# Designing a minibinder for a Variovorax acyl dehydratase

The surface this binder covers, on an acyl dehydratase from Variovorax sp. HW608, has three parts: an exposed strand edge, a largely hydrophobic patch of helices, and a positively charged stretch nearby.

Target sequence: MGWYYEDFTPGRSIVTPRRTITEADVIGFAGLSGDFNPLHVDELFAREAGYGGRIAHGPMVLGMALGMGAQAGLFSGTVLGMLGVQWAFHSPVRAGDTLHAVISVAGARTTRKPGRGIVDLRFEIRSATQELVQSGQCQIMFACRTNRDMEQVAVQ

Starting binder, 86 residues: DDDDDDDKGYVVTIEVTPDDPDDDFDPDNLPPYGYTITIKFTPADGDDEDDFDPPAMKKYIEKHLTTRFPPRFAALLRFILKFFFR

This is the structural model for those sequences.
């Protein structure tokens, strides 16, 4: 079961499992997005452009960062929705790079409706050399533990 | 302003801005870095975040995913739907 609203206390943070970006991830995202810019699909072009090889789409890595948070156990069965994402892309990510995320609680607020609250989560996406390649925030609506009778937490 | 479709229930706003405002920014050809994406999911009419209905927002996004969003953001929105909407 993921974290409930009450588990997101100010100053709390976690470090996600690592994930290696693969060529399959990059080509898969190119197909889904239609973004076949040669920086992502042509090794020689990317090398000549100064990136040392093909690079991942920024938005693909954003999606993977959210997935790493899920893999860390934050979101399973307790997320109701998302209100926003603000995400900055600081440096390129290559196939072969291994990334992890540091996810911290930037803020939390209740709503007038009971049983749910909104958490501001800050993401820092880092390489094996600790370079900050991306960072951002998400506003995510979580279920409250205190309204458990309105949710089927035992099956989630 | 076009139609009544724009005001029915929900709005998804997607902005992409260069981190350097002097850049020759091309929204059809995103650079590898040096930019920021901002996405907002808001109730459209008479509602605030207290009336935010996640299943209804998910249904809205799924209905319009291929017709109202550029393909590059449709892929990203699909990832967001997978993890963050019930």
């Amino acid at each position: 079961m993921g974290w409930y609203y009450e588990d997101f206390t100010p100053g709390r943070s976690i470090v996600t499992p690592r994930r290696t970006i693969t060529e399959a991830d990059v080509i898969g995202f190119a197909g889904l997005s239609g973004d076949f810019n040669p920086l992502h699909v042509d090794e020689l072009f990317a090398r000549e452009a100064g990136y040392g090889g093909r690079i991942a789409h920024g938005p693909m890595v954003l999606g993977m960062a959210l997935g790493m948070g899920a893999q860390a156990g934050l979101f399973s069965g307790t997320v109701l929705g998302m209100l926003g994402v603000q995400w900055a892309f600081h440096s390129p990510v290559r196939a072969g790079d291994t990334l992890h995320a540091v996810i911290s609680v930037a803020g939390a607020r209740t709503t007038r409706k009971p049983g749910r609250g909104i958490v501001d989560l800050r993401f820092e996406i880092r390489s094996a050399t600790q370079e900050l390649v991306q960072s951002g925030q998400c506003q995510i609506m979580f279920a409250c533990r205190t309204n458990r009778d309105m949710e089927q937490v035992a099956v989630q | 302003d076009d139609d009544d479709d724009d005001d029915k229930g929900y709005v998804v706003t997607i902005e992409v801005t260069p981190d350097d405002p002097d850049d020759d920014f091309d929204p059809d050809n995103l650079p590898p870095y040096g930019y920021t994406i901002t996405i907002k999911f808001t109730p459209a009419d008479g509602d605030d975040e207290d009336d935010f209905d996640p299943p209804a927002m998910k249904k809205y996004i799924e209905k319009h995913l291929t017709t109202r969003f550029p393909p590059r953001f449709a892929a990203l929105l699909r990832f967001i739907l997978k993890f963050f909407f019930r």

The binder lays its second strand along the target's edge, its third helix over the patch, and an acidic loop against the positive charges. Each step makes substitutions in the parent, the best design so far. Every structure and binding outcome here is computed, not measured.

## Step 1: A75Y/R86Y

On the binder's third helix, Ala75 rests against target Leu32 and Ser33, while the terminal Arg86 touches target Leu80. Is A75Y/R86Y deleterious to binding?

Prediction: Yes, deleterious. Tyr75 meets target Phe29 and Ser33, but Tyr86 finds no stable partner. Binder Phe41 and Pro54 also lose some packing, so the bulky rings may shift the fit.

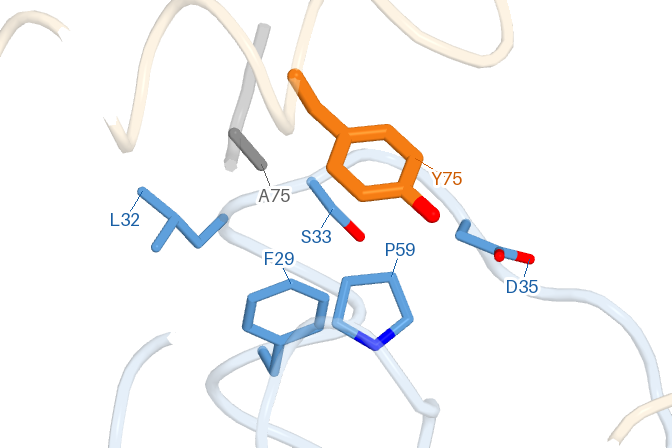
A75Y near target Phe29, Leu32 and Ser33, with the old side chain gray, the new one orange and target residues blue. Here and below, any dashes link polar atoms that lie close in one sampled model; a bond that most other predictions lack is treated as absent in the text.

## Step 2: I39V/D51N

Binder Ile39 hydrogen-bonds to target Val85, backbone to backbone, and Asp51 in the acidic loop grazes target Lys113 and Arg116. Would ordering I39V/D51N give us a better binder?

Prediction: No, an equivalent one, so the parent stays. Val39 keeps the bond and packs against target Val85, while Asn51 makes no lasting contact. Valine suits a strand, and the lost charge was probably peripheral.

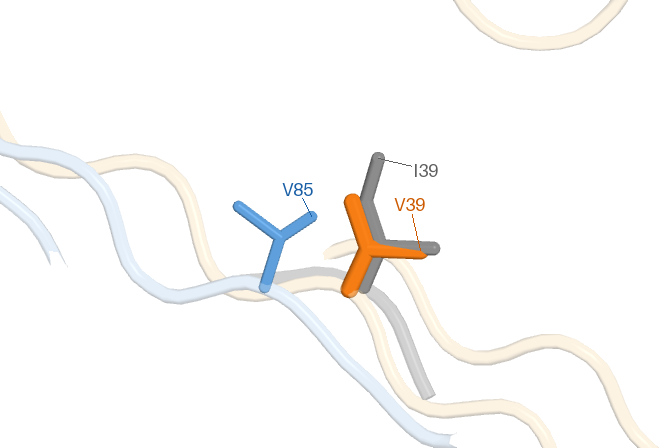
I39V beside target Val85.

## Step 3: F79Y/R86L

The binder's helical Phe79 lies over target Gly63, and Arg86 touches target Leu80. Would F79Y/R86L bind better or worse than the parent?

Prediction: Worse. Tyr79 adds contact with target Leu32, but Leu86 disengages, and binder Phe41 and Pro54 again lose packing. A hydroxyl on a greasy surface could be costly, as could losing the arginine.

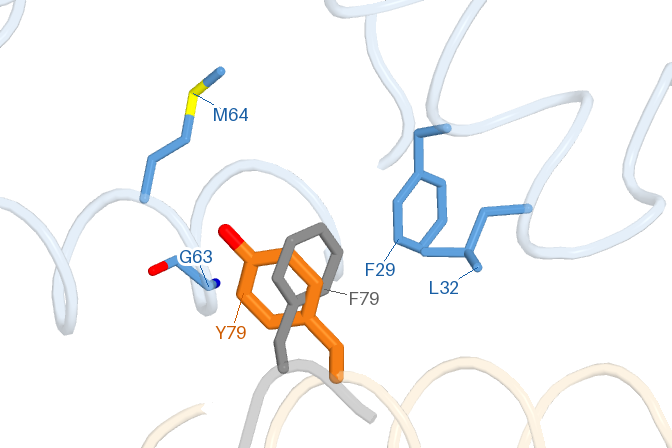
F79Y with target Phe29, Leu32, Gly63 and Met64.

## Step 4: N29T/Y35F

Binder Asn29, in a loop, hydrogen-bonds to target Asn37. On the strand, Tyr35 both pairs with and packs against target Phe89. Should we worry that N29T/Y35F wrecks binding?

Prediction: No, it seems to leave binding alone, and we keep the parent. Thr29 loses the bond, while Phe35 preserves both interactions. Neither that bond nor the tyrosine hydroxyl appears essential.

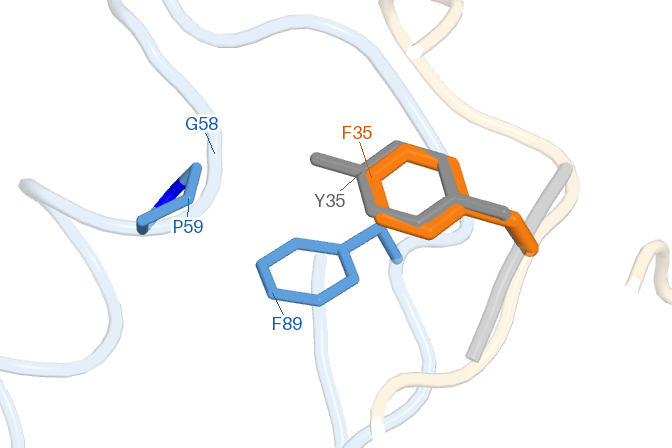
Y35F with target Gly58, Pro59 and Phe89.

## Step 5: I37N/R86S

Binder Ile37 pairs with the backbone of target Trp87 and leans on target Phe89, while Arg86 meets target Leu80. Is there any binding penalty from I37N/R86S?

Prediction: Yes, a large one. Asn37 keeps the backbone bond but loses the packing, Ser86 disengages, and binder Phe41 and Pro54 lose contacts. A polar amide is probably a poor partner for an aromatic ring here, though the terminal change may share the blame.

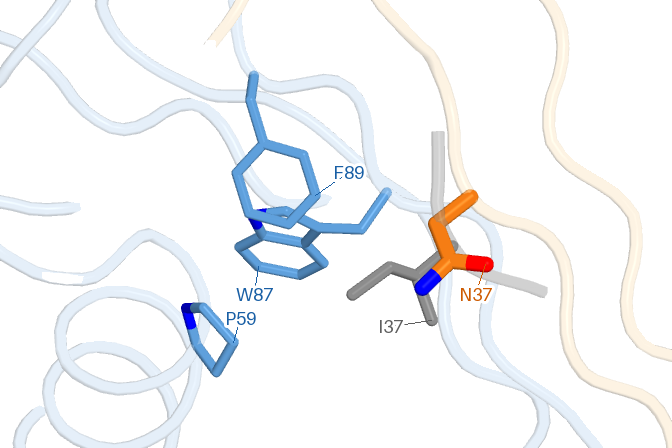
I37N with target Pro59, Trp87 and Phe89.

## Step 6: P54N/A75D

Pro54, in the binder's second helix, sits on target Leu80 and Gly81, and Ala75 on target Leu32 and Ser33. Does P54N/A75D enhance binding?

Prediction: No, it sharply reduces binding. Asn54 has no stable contact, Asp75 retains only target Ser33, and binder Phe52 loses its hydrogen bond to target Arg116. Both substitutions put polar groups where compact nonpolar ones packed, a likely source of the loss.

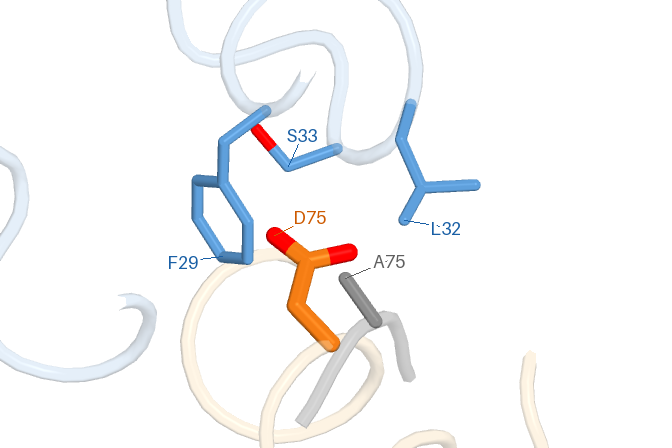
A75D with target Phe29, Leu32 and Ser33.

## Step 7: Y33S/R72I

Binder Tyr33, just before the strand, covers target His90, Ser91 and Pro92. Arg72, on the third helix, only brushes target Ser33. Does Y33S/R72I harm binding?

Prediction: No, it is advantageous, and this becomes the parent. Ser33 of the binder keeps target His90 and Ser91, while Ile72 packs against target Phe29, Asp35, His57 and Pro59. Binder Leu30 and Pro32 gain target Pro59 and Pro92, respectively. The isoleucine plausibly extends the hydrophobic face, and the serine may let the loop settle, but their effects are not separated.

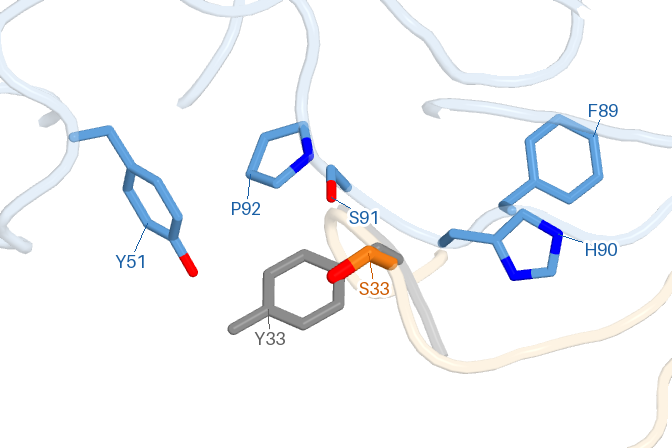
Y33S with target Tyr51, Phe89, His90, Ser91 and Pro92.

## Step 8: Y35F/R86F

In this parent, binder Arg86 touches target Val79, and Tyr35 still engages target Phe89. Would Y35F/R86F be a better binder to order?

Prediction: No, a much worse one. Phe35 keeps its contacts, but Phe86 holds none, and binder Leu30, Phe52 and Pro54 lose packing. Since Y35F was tolerated in step 4, suspicion falls on R86F, although the parent has changed.

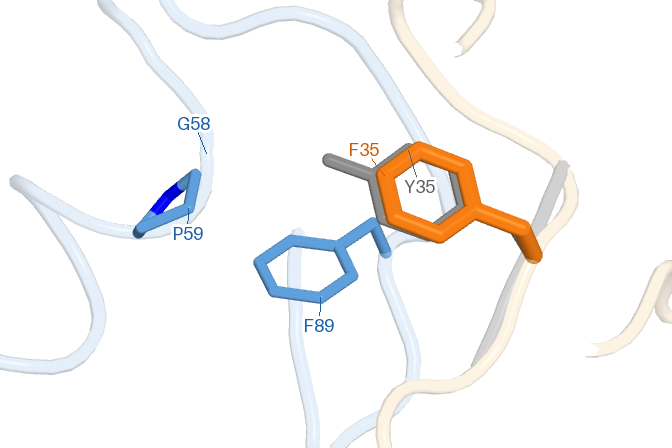
Y35F beside target Gly58, Pro59 and Phe89.

## Step 9: F79R/F84K

Binder Phe79 covers target Gly63. Phe84 nestles among target Leu66, Phe75, Val79, Met82 and Ile140, with backbone bonds to target Gly81 and Met82. Does F79R/F84K bind better or worse than the parent?

Prediction: Far worse. Arg79 reaches target Phe29 and Gly63, but Lys84 merely skims target Val79, and the backbone bonds vanish. Charged side chains probably cannot repay the cost of shedding water on this hydrophobic surface.

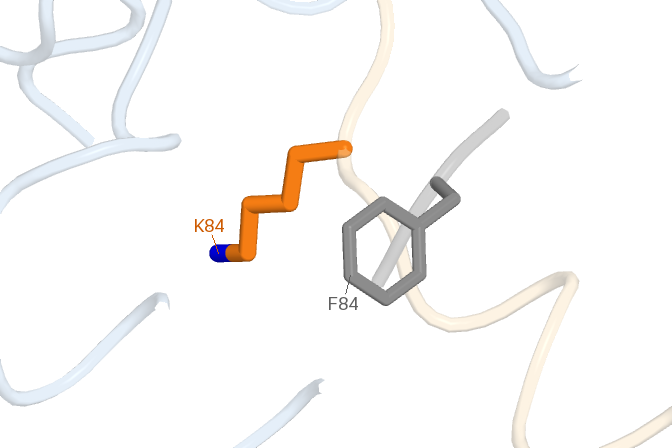
F84K, with the old binder laid onto the new pose and no target residue close enough to draw.

## Step 10: E49P/F84G

Binder Glu49 forms a salt bridge with target Arg109, packs against target Leu83 and Ile118, and hydrogen-bonds through its backbone to target Arg116. Phe84 fills its hydrophobic pocket. Is E49P/F84G cause for worry?

Prediction: Yes, binding worsens. Pro49 only grazes target Leu83, and Gly84 makes faint contact with target Val79, Leu80 and Gly81. Glycine has no side chain to fill the pocket, a likely cost, though the salt bridge goes too.

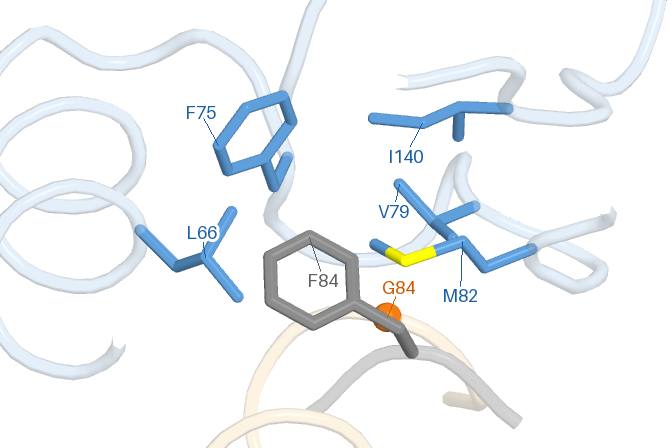
F84G with target Leu66, Phe75, Val79, Met82 and Ile140.

## Step 11: R78F/F79H

On the third helix, binder Arg78 brushes target Leu32 and Phe79 covers target Gly63. Does R78F/F79H carry a penalty?

Prediction: Yes, a heavy one. Phe78 finds no steady partner, and His79 scarcely reaches target Leu32 and Gly63. The smaller, more polar ring probably covers the patch poorly, with nothing gained next door.

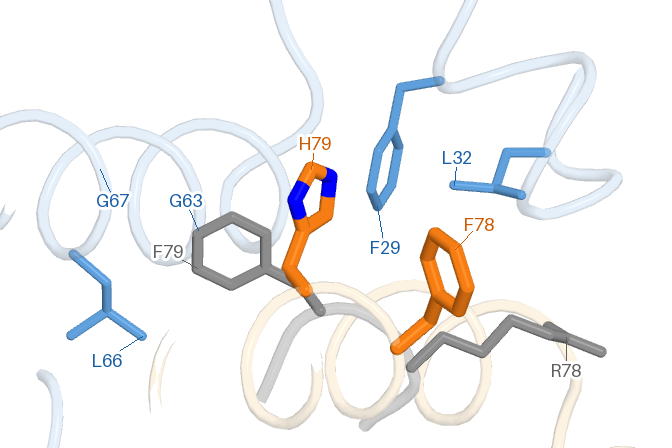
F79H and R78F with target Phe29, Leu32, Gly63, Leu66 and Gly67.

## Step 12: Y35D/R86P

Binder Tyr35 pairs with and packs on target Phe89, and Arg86 touches target Val79. Does Y35D/R86P strengthen binding?

Prediction: No, it weakens binding. Asp35 of the binder keeps the backbone bond without the packing, and Pro86 hardly touches target Val79. As in step 5, strand pairing seems to need nonpolar support, but position 86 again clouds the reading.

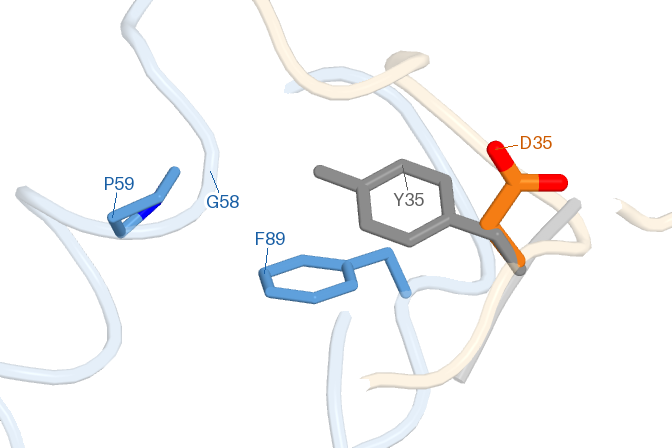
Y35D with target Gly58, Pro59 and Phe89.

## Step 13: F79I/F83L

Binder Phe79 lies on target Gly63, and Phe83, one helical turn along, barely reaches target Val79. Is F79I/F83L deleterious?

Prediction: No, it is beneficial, and this becomes the parent. Ile79 holds target Gly63, and Leu83 of the binder now packs against target Leu66. Two smaller aliphatic side chains may fit this helix-to-helix contact more snugly than two rings.

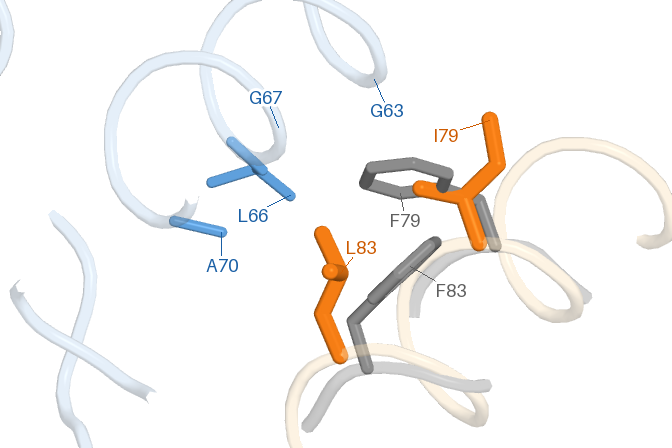
F79I and F83L with target Gly63, Leu66, Gly67 and Ala70.

## Step 14: I37L/D51G

Binder Ile37 pairs with target Trp87 and packs on target Phe89, while Asp51 skims target Arg116. Would ordering I37L/D51G improve on the parent?

Prediction: No, it is equivalent, so the parent stays. Leu37 keeps both interactions, presumably because it remains hydrophobic. Gly51 stays peripheral, and binder Asp48 loses its salt bridge to target Arg112 at no evident cost.

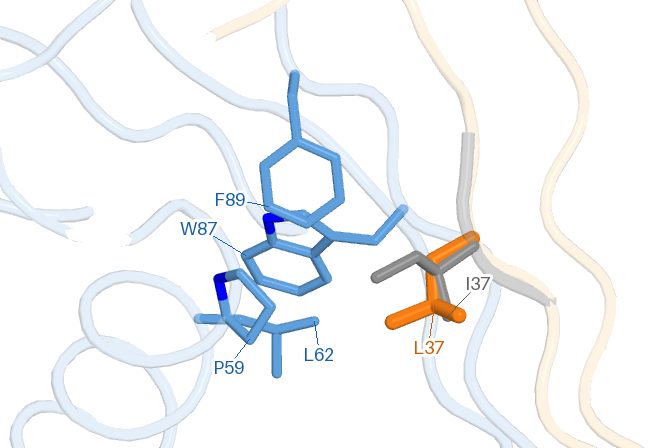
I37L with target Pro59, Leu62, Trp87 and Phe89.

## Step 15: I37L/E49P

Binder Ile37 engages target Trp87 and Phe89. Glu49 bridges to target Arg109 and packs against target Leu83 and Ile118. Would I37L/E49P bind better or worse?

Prediction: Neither; about the same, and the parent stands. Leu37 again keeps its contacts. Pro49 touches the target only lightly, but binder Asp50 and Asp51 form new salt bridges to target Arg109 and Arg112, respectively. Neighboring acids seem to compensate, which points toward F84G as the main cost in step 10.

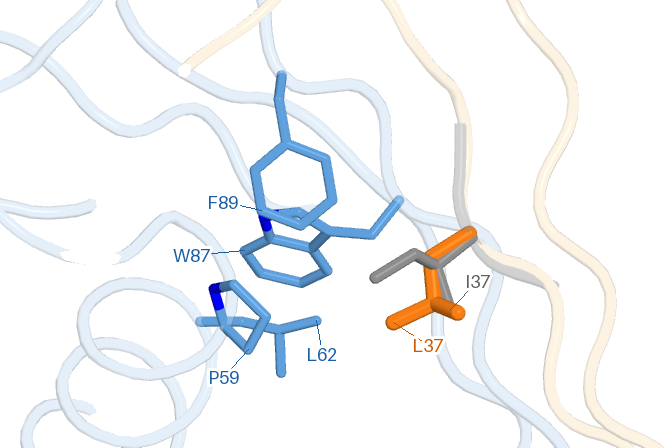
I37L beside target Pro59, Leu62, Trp87 and Phe89.

## What this target wants

The best design comes from step 13 and carries Y33S/R72I/F79I/F83L. It is predicted to bind far better than the start, with a confidently modelled interface.

Final sequence: DDDDDDDKGYVVTIEVTPDDPDDDFDPDNLPPSGYTITIKFTPADGDDEDDFDPPAMKKYIEKHLTTRFPPIFAALLRIILKLFFR

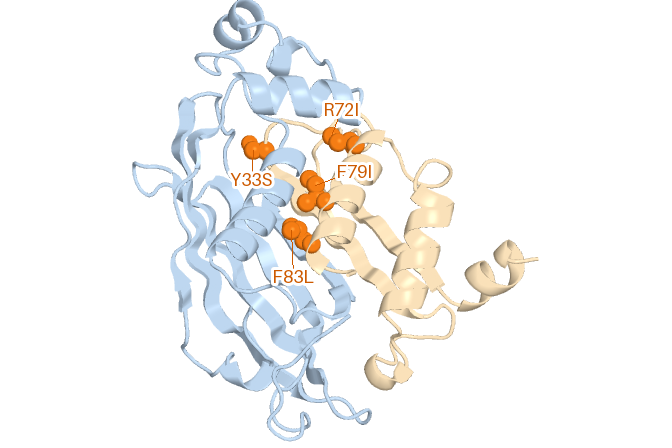
The whole final complex, with the target pale blue, the binder pale orange and the side chains that differ from the start as orange spheres.

Along the strand, the predictions favor backbone pairing from binder positions 34 to 41, supported by nonpolar side chains against target Phe89: tyrosine or phenylalanine at 35, isoleucine or leucine at 37. Serine is accommodated at 33.

On the binder's third helix, they favor aliphatic residues at 72, 79 and 83, alanine at 75, and Phe84 in the pocket around target Leu66 and Met82. The binder's acidic loop complements target Arg109 and Arg112, though individual salt bridges appear replaceable.

The predictions argue against polar or charged residues at binder positions 35, 37, 54, 75, 79 and 84, and against emptying the Phe84 pocket. They also favor keeping Arg86: every variant replacing it fares worse, although it never changes alone and its modest contacts do not explain why.